# Trying side-chain swaps on a nanobody against a cupin protein

The target is a cupin domain-containing protein from Bacillaceae.

Target sequence: MENIFNLQELMNKFKGSEHSYNEFFNTSSMSVGIYELKAGEIDTQQPHTEDELYFIISGESQMFVGENHFTVKDGSFVFVEKNVKHQFYDIKKDLTVIVIFSPAEYTLAK

Starting nanobody, numbered sequentially along the chain rather than by an antibody scheme: QVQLQESGGGLVQPGGSLRLSCAASGDISGINIVGWYRQAPGHQRELVAVKYGDYATVYTESVKGRFTISRDNARKMVYLQMNSLKPEDTAVYYCNAIKNDSPSPKDPPEDYWGQGTQVTVSS

Predicted starting complex, target first:
Amino acid sequence: MENIFNLQELMNKFKGSEHSYNEFFNTSSMSVGIYELKAGEIDTQQPHTEDELYFIISGESQMFVGENHFTVKDGSFVFVEKNVKHQFYDIKKDLTVIVIFSPAEYTLAK
Amino acid sequence: QVQLQESGGGLVQPGGSLRLSCAASGDISGINIVGWYRQAPGHQRELVAVKYGDYATVYTESVKGRFTISRDNARKMVYLQMNSLKPEDTAVYYCNAIKNDSPSPKDPPEDYWGQGTQVTVSS
């Protein structure tokens, strides 16, 4: 298991991926990936069965988590409790986001 | 599968109003994002309005205050009320619906489009 990861190397590795979300780390207790959305793009994500922590590396967007609406930008952390509806909307600048799931994404999915 | 069919387009004078309707058929369960887009000749398709369930609604700047997107789930309908129409609103208008799937690499969102309805605003 690798213990160290480099953001630029990961982004280069995922360049040209057909997916917006690319996982780079997975254990029984967590998973981590990079989520990228273009300005003006529609975020289509669904609620997850796991808790999530988002870190906005770069970008600017509106976001809702449940009934709470706020602006996110470079350096924002966003916590999303499991099963809570959440999406970015009105994306003004391309988003690059680290997403941490605990436990690993889809571990608790039916 | 979901199928979308627009109606309500037509010719209207500047300052007039139209209501576009979008009838959905098939299994609409899981559709939480609906929208209207438009394409004028020589231009790319552009967002007009997108409704994220009851959580958020986004309009392009040029239509804010004039257009209203709404949804009636019981009737499987999406509407665009267009008021104070301008010649610049002339375009083919497309209904869009997205089943709100996780952004998993193996399970992309299902993206559905209608065939479009022409709106012409003539001075």
């Amino acid at each position: 298991m690798e213990n160290i990861f480099n953001l630029q190397e990961l982004m280069n590795k995922f360049k040209g991926s057909e997916h917006s979300y690319n996982e780079f780390f997975n254990t029984s207790s967590m998973s981590v990936g990079i989520y990228e959305l273009k300005a003006g793009e529609i975020d289509t994500q669904q609620p997850h069965t796991e808790d999530e922590l988002y870190f906005i590396i770069s970008g600017e967007s509106q976001m809702f988590v449940g009934e709470n609406h706020f602006t996110v930008k470079d350096g924002s952390f966003v916590f999303v409790e499991k099963n809570v509806k959440h999406q970015f909307y009105d994306i003004k600048k391309d988003l690059t986001v680290i997403v941490i799931f605990s436990p690993a994404e889809y571990t608790l999915a039916k | 599968q979901v199928q979308l069919q627009e109606s309500g387009g037509g010719l209207v004078q500047p300052g007039g109003s139209l209501r576009l309707s979008c009838a959905a058929s098939g299994d609409i369960s899981g559709i939480n994002i609906v929208g209207w887009y438009r394409q004028a000749p020589g231009h790319q398709r552009e967002l007009v309005a997108v409704k994220y369930g009851d959580y958020a609604t986004v309009y392009t700047e040029s239509v804010k205050g004039r257009f209203t997107i709404s949804r009636d789930n019981a009737r499987k309908m999406v509407y665009l009320q267009m008021n104070s129409l301008k010649p610049e609103d002339t375009a083919v208008y497309y209904c869009n619906a997205i089943k709100n799937d996780s952004p998993s690499p193996k399970d992309p969102p299902e993206d559905y489009w209608g065939q479009g309805t022409q709106v012409t605003v003539s001075s």

All structures and binding effects described here are inferred by computation, not observed in experiments.

## 1. What does N100H do in CDR3?

The binder's N100 hydrogen-bonds through its backbone to the target's Q46. The swap scores level with the starting design, which remains the incumbent, the design to beat. Histidine keeps that bond, packs against Q46 and adds a bond to the target's T44 backbone. These additions apparently bring little net benefit.

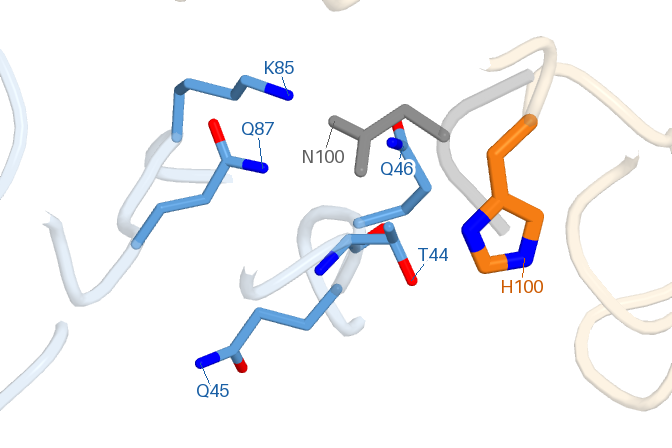
N100H near target T44 and Q46, with the old side chain gray, the new one orange and target residues blue. These views use one predicted model apiece and draw its polar contacts as dashes; the discussion ignores those that don't recur across predictions.

## 2. How do Y52F and A56W fare together?

In CDR2, Y52 rests on the target's I42 and Y89, and A56 on its F64 and Y89. Predicted binding is weaker, so both swaps are dropped. F52 adds target Q87 and W56 adds H69, but the binder's Y55 loses contact with G66 and its bond to H69, while V58 leaves D90. Tryptophan's bulk may displace the loop, though the lost tyrosine hydroxyl could also matter.

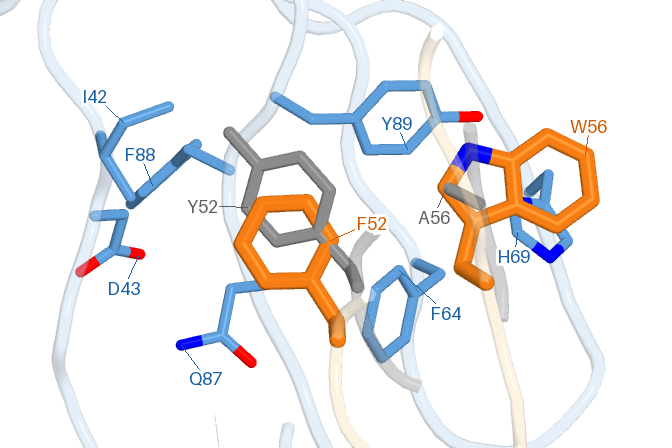
Y52F and A56W among target I42, F64, H69, Q87 and Y89.

## 3. What happens with V58R?

The binder's V58, in CDR2, lies against target Y89 and D90. This trial scores far below the incumbent, and no reliable bound arrangement emerges. Arginine could in principle pair with D90, but a long, charged chain may fit poorly where compact valine meets the aromatic ring.

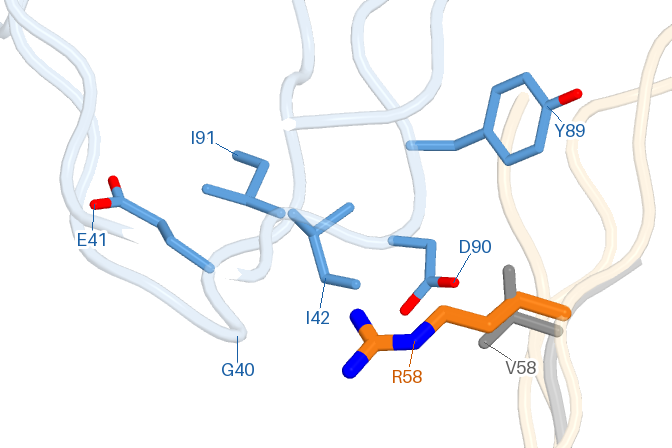
V58R beside target Y89 and D90.

## 4. What does N100Q change?

This swap lengthens the amide side chain of N100, whose backbone bonds to target Q46. Predicted binding is essentially unchanged, and asparagine stays. Glutamine retains the bond and adds packing on Q46. A backbone bond needs no particular side chain, which may explain the tolerance.

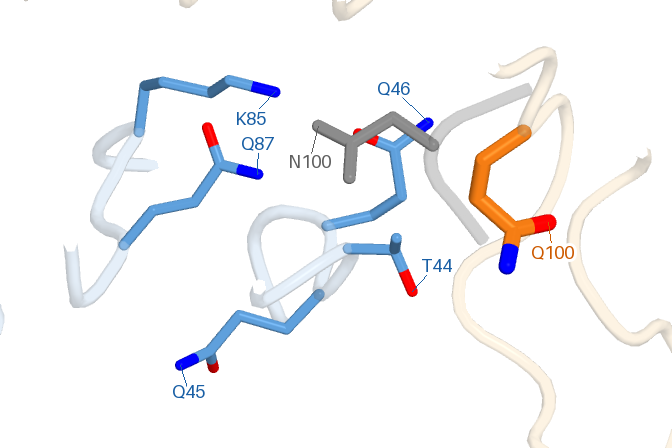
N100Q near target T44 and Q46.

## 5. What comes of pairing N100I with P109G?

Both sit in CDR3, where N100 bonds to target Q46 and P109 leans on T44. The pair ties with the incumbent and is not kept. I100 trades the bond for packing on T44 and Q46, and G109 makes a backbone bond to T44. The binder's P105 gains a backbone-to-backbone bond with Q46 and packs on Q46 and H48. Gains and losses may cancel, but this trial cannot separate them.

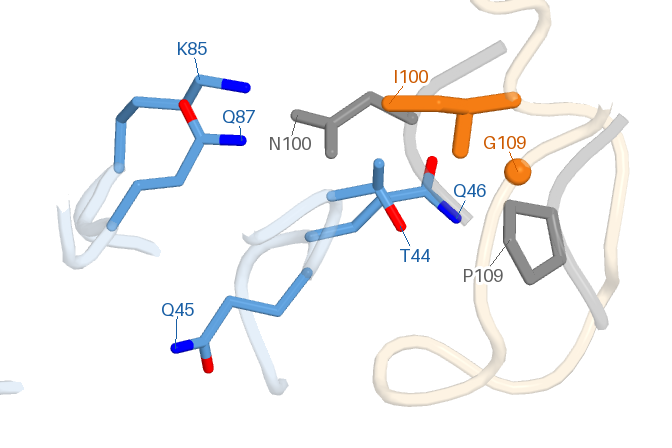
N100I and P109G near target T44 and Q46.

## 6. How does the design respond to V58P with P109I?

The binder's V58 contacts target Y89 and D90, while P109 contacts T44. The result is a large predicted loss, with no dependable placement on the target. Proline removes a backbone NH and may distort CDR2, and branched isoleucine may crowd T44. Either or both could be responsible.

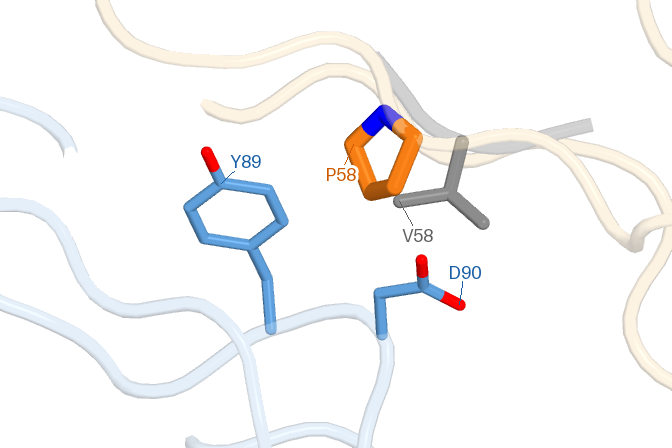
V58P beside target Y89 and D90.

## 7. What is the effect of A56P?

The small A56 of CDR2 sits against the target's F64 and Y89 rings. Predicted binding is much weaker, and the complex cannot be modelled with confidence. Proline restricts backbone angles, so it may deny CDR2 the shape that fits these strand residues.

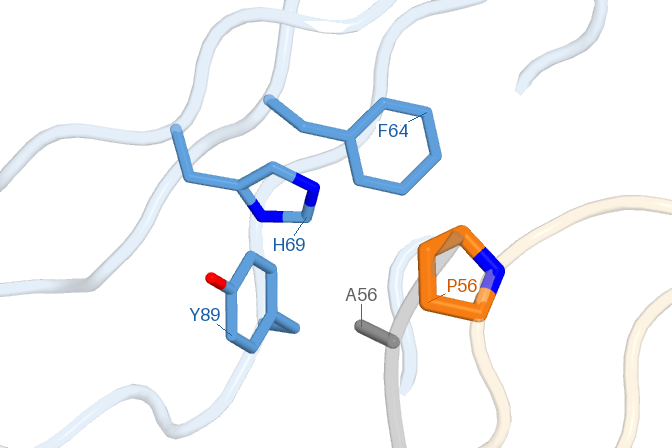
A56P with target F64, H69 and Y89.

## 8. How does P109Q compare?

The ring of binder P109 packs against target T44. The swap scores below the incumbent. Glutamine only grazes T44, so it seems to give up proline's contact without supplying a useful bond in return.

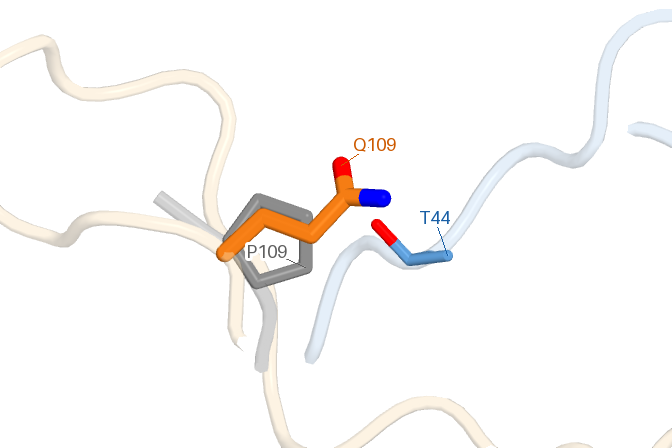
P109Q beside target T44.

## 9. What does D111Y do?

D111, late in CDR3, has no consistent contact with the target. The swap brings a predicted gain and becomes the incumbent. Tyrosine merely brushes target T44, so the contacts do not explain the result.

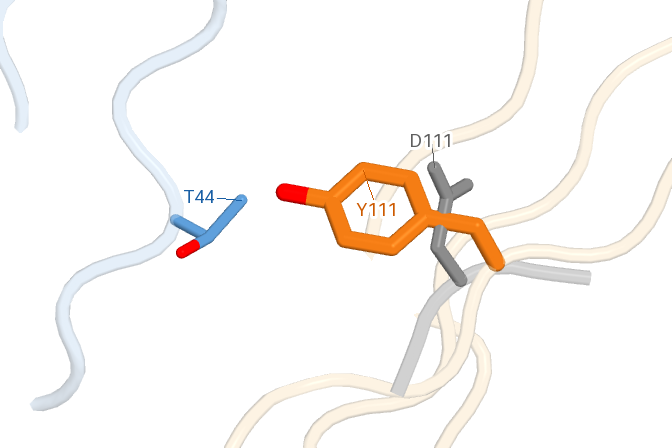
D111Y near target T44.

## 10. What follows from P109G with Y111D?

The binder's P109 rests on target T44, which Y111 scarcely reaches. The pair scores above the incumbent and replaces it. G109 bonds to T44 through its backbone, and D111 again makes no lasting contact. Binder N100 also bonds to T44, while P105 gains packing and a backbone-to-backbone bond with target Q46.

With aspartate restored, P109G is the only difference from the start, so it earns the credit. Glycine probably lets CDR3 settle against the target loop. In hindsight, N100I may have offset this benefit in trial 5.

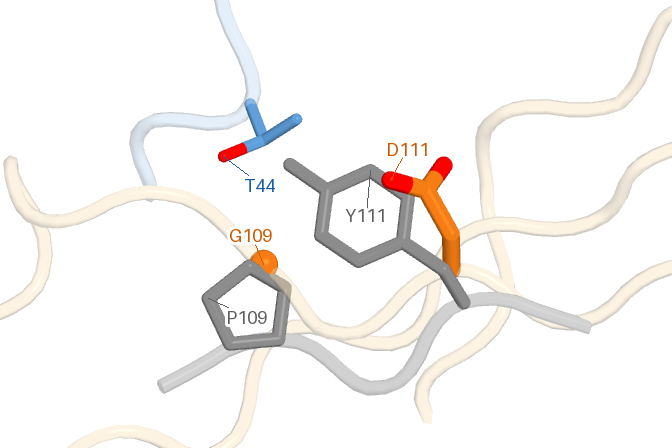
P109G and Y111D near target T44.

## 11. Where does P103F lead?

In CDR3, the backbone of P103 bonds to target Y106. The swap causes a large predicted loss. F103 bonds to target H48 instead, and binder P108 gains a backbone bond to T44. However, binder P105 loses its hold on Q46, and binder K106 leaves target Y35. Replacing a rigid proline with a bulky ring probably reshapes the loop unfavorably.

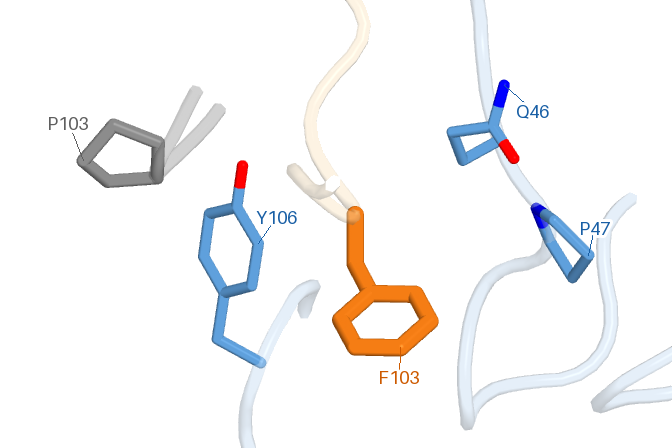
P103F near target Q46, P47 and Y106, with the old binder laid onto the new pose.

## 12. What about P108E?

The binder's P108 makes only glancing contact with target S20 and T44. Predicted binding is weaker. E108 forms a backbone bond to T44, and binder P103 and S104 gain contacts with target Y106. Yet the N100 and P105 contacts gained in trial 10 disappear, suggesting that CDR3 shifts into a less favorable arrangement.

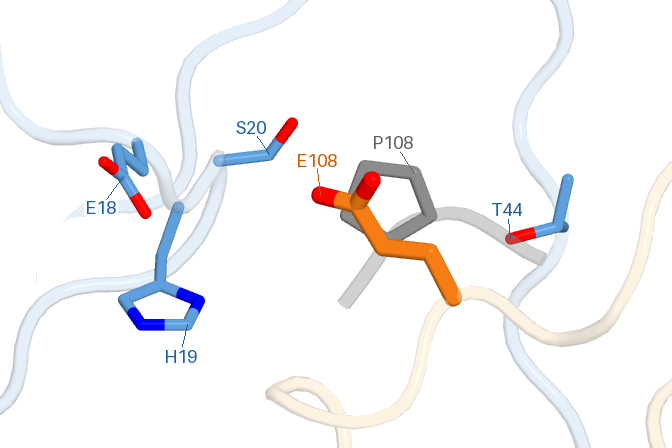
P108E near target H19, S20 and T44.

## 13. How do N32E and Y55Q play out?

N32 in CDR1 lightly touches target Q46 and K85. Y55 in CDR2 packs on target F64, G66 and K85, and its backbone bonds to H69. There is no clear predicted change, and neither swap is kept. E32 forms a salt bridge with K85, while Q55 preserves most of tyrosine's contacts and bonds to the G66 backbone. The water that these polar groups must shed may offset their new bonds.

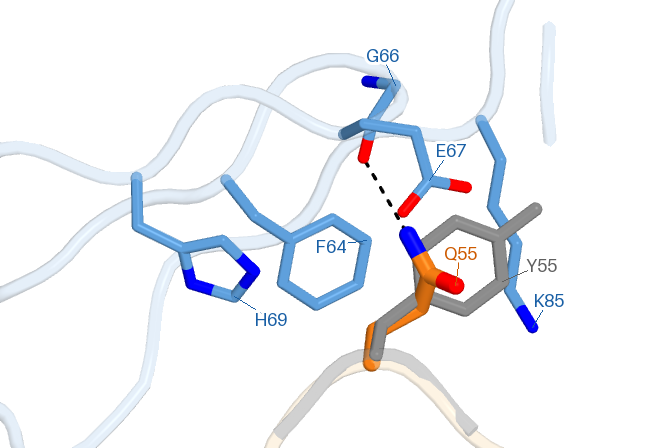
Y55Q among target F64, G66, H69 and K85.

## 14. What difference does G109A make?

The binder's G109 bonds through its backbone to target T44. Alanine scores below glycine, which stays. A109 packs on T44 instead of bonding to it, and the N100 and P105 contacts from trial 10 vanish. Even a methyl group seems to obstruct the close approach or backbone shape that glycine allows.

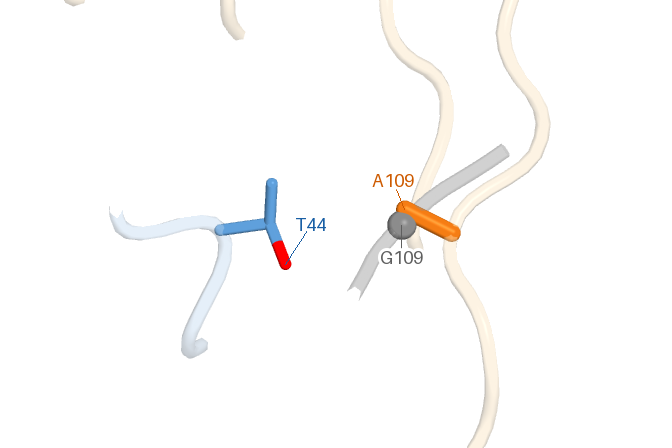
G109A beside target T44.

## 15. What is the result of P105M?

The binder's P105, in CDR3, shares a backbone-to-backbone bond with target Q46 and packs on Q46, H48 and Y106. Predicted binding is stronger, making this the new incumbent.

M105 keeps H48, reaches the target's strand residues Y21, Y35, V99 and F101, and makes a backbone bond to target E105. Binder P103 and P108 gain backbone bonds to H48 and T44, respectively, while binder K106 leaves Y21 and Y35. Burying a flexible, nonpolar chain in this largely hydrophobic pocket probably outweighs the lost contacts, including the Q46 bond.

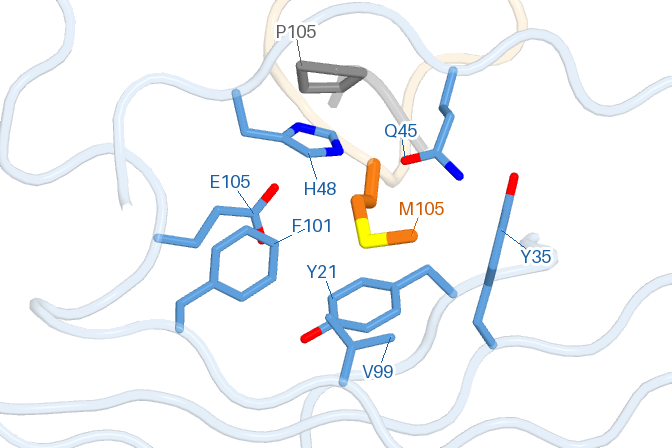
P105M among target Y21, Y35, H48, V99, F101 and E105.

## 16. How does M105L measure up?

The binder's M105 contacts target Y21, Y35, H48, V99 and F101 and bonds to E105. Leucine scores about the same, so methionine stays. L105 keeps all these contacts and adds target Q45. The pocket seems to favor a nonpolar chain of this size, with no special need for sulfur.

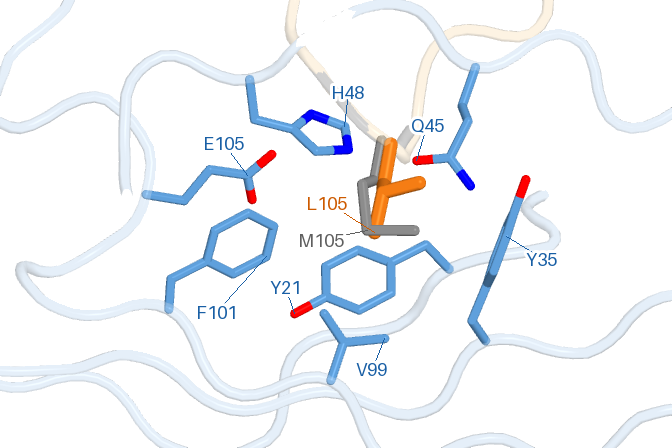
M105L among target Y21, Y35, Q45, H48, V99 and F101.

## 17. What do S104N and P108Y do together?

In CDR3, S104 skims target H48 and E105, while the P108 backbone bonds to T44. Predicted binding holds steady, and the incumbent stands. N104 remains peripheral, now also brushing target Y106, and Y108 keeps the bond while packing on T44. Neither side chain appears to find much new surface to bury.

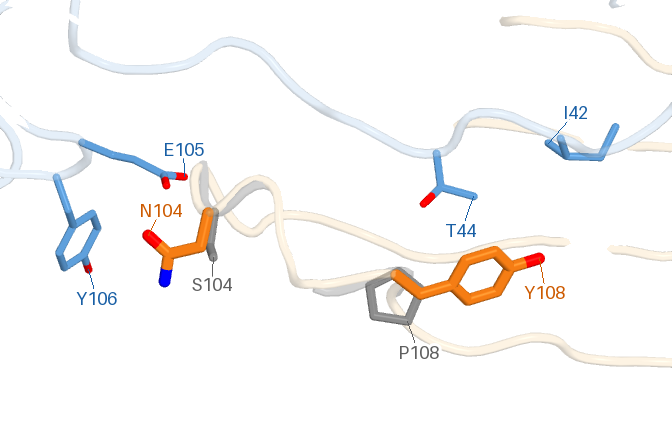
S104N and P108Y near target T44, E105 and Y106.

## 18. How does I98T fare?

I98, early in CDR3, packs against target I42 and T44. The swap gives a predicted loss. Threonine still meets T44 but no longer reaches I42, so the shorter, more polar chain likely sacrifices useful hydrophobic contact.

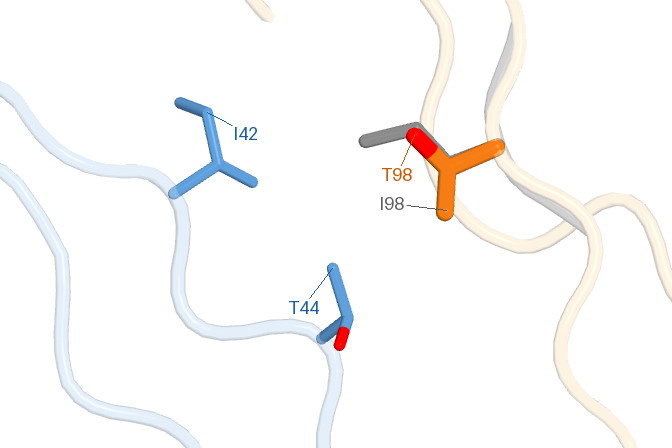
I98T beside target I42 and T44.

## 19. What happens with I33K?

The binder's I33, in CDR1, also lies against target I42 and T44. Lysine scores far below the incumbent and yields no trustworthy model of the complex. A charge is probably costly in this nonpolar cluster, where it would have to shed water.

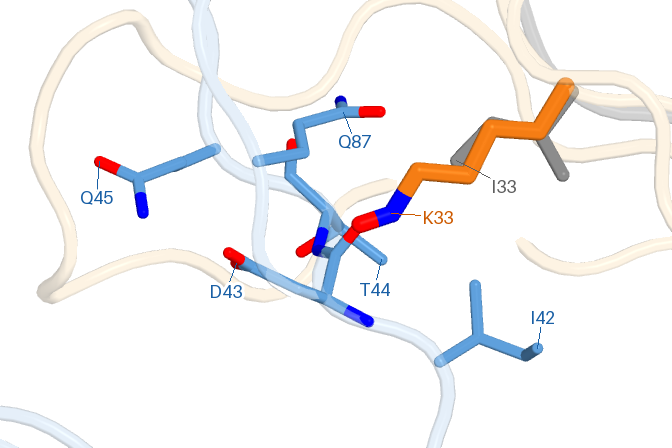
I33K near target I42, D43 and T44.

## Which design comes out on top?

The best is the design from trial 15, carrying P109G and P105M. It scores far above the start, and its interface is predicted with confidence.

Final nanobody: QVQLQESGGGLVQPGGSLRLSCAASGDISGINIVGWYRQAPGHQRELVAVKYGDYATVYTESVKGRFTISRDNARKMVYLQMNSLKPEDTAVYYCNAIKNDSPSMKDPGEDYWGQGTQVTVSS

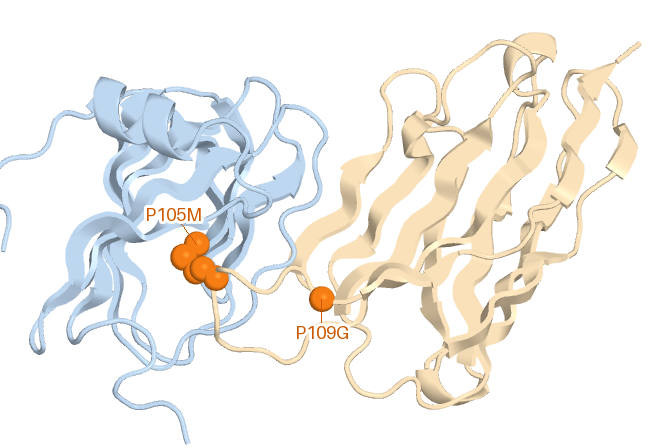
The whole final complex, with the target pale blue, the binder pale orange and side chains that differ from the start as orange spheres.

## What does this target want from a binder?

The predictions favor nonpolar packing in three places. The target pocket of Y21, Y35, H48, V99 and F101 suits methionine or leucine at binder position 105. Target I42 is covered by binder I33, V50, Y52 and I98, with the two isoleucines also meeting T44. Target F64 and Y89 suit a small A56, with a compact V58 against Y89 and Y55 alongside F64.

In CDR3, they favor glycine at 109, probably for the loop shape it permits, and proline over phenylalanine at 103. Position 100 accepts asparagine, histidine or glutamine, at least in the starting design.

The swaps to avoid are lysine at 33, arginine at 58, threonine at 98, proline at 56, and alanine or glutamine at 109. Glutamate at 108 and the Y52F and A56W pair also bring predicted losses. Extra hydrogen bonds or a salt bridge do not reliably improve predicted binding here, so hydrophobic fit and backbone shape look like the better guides.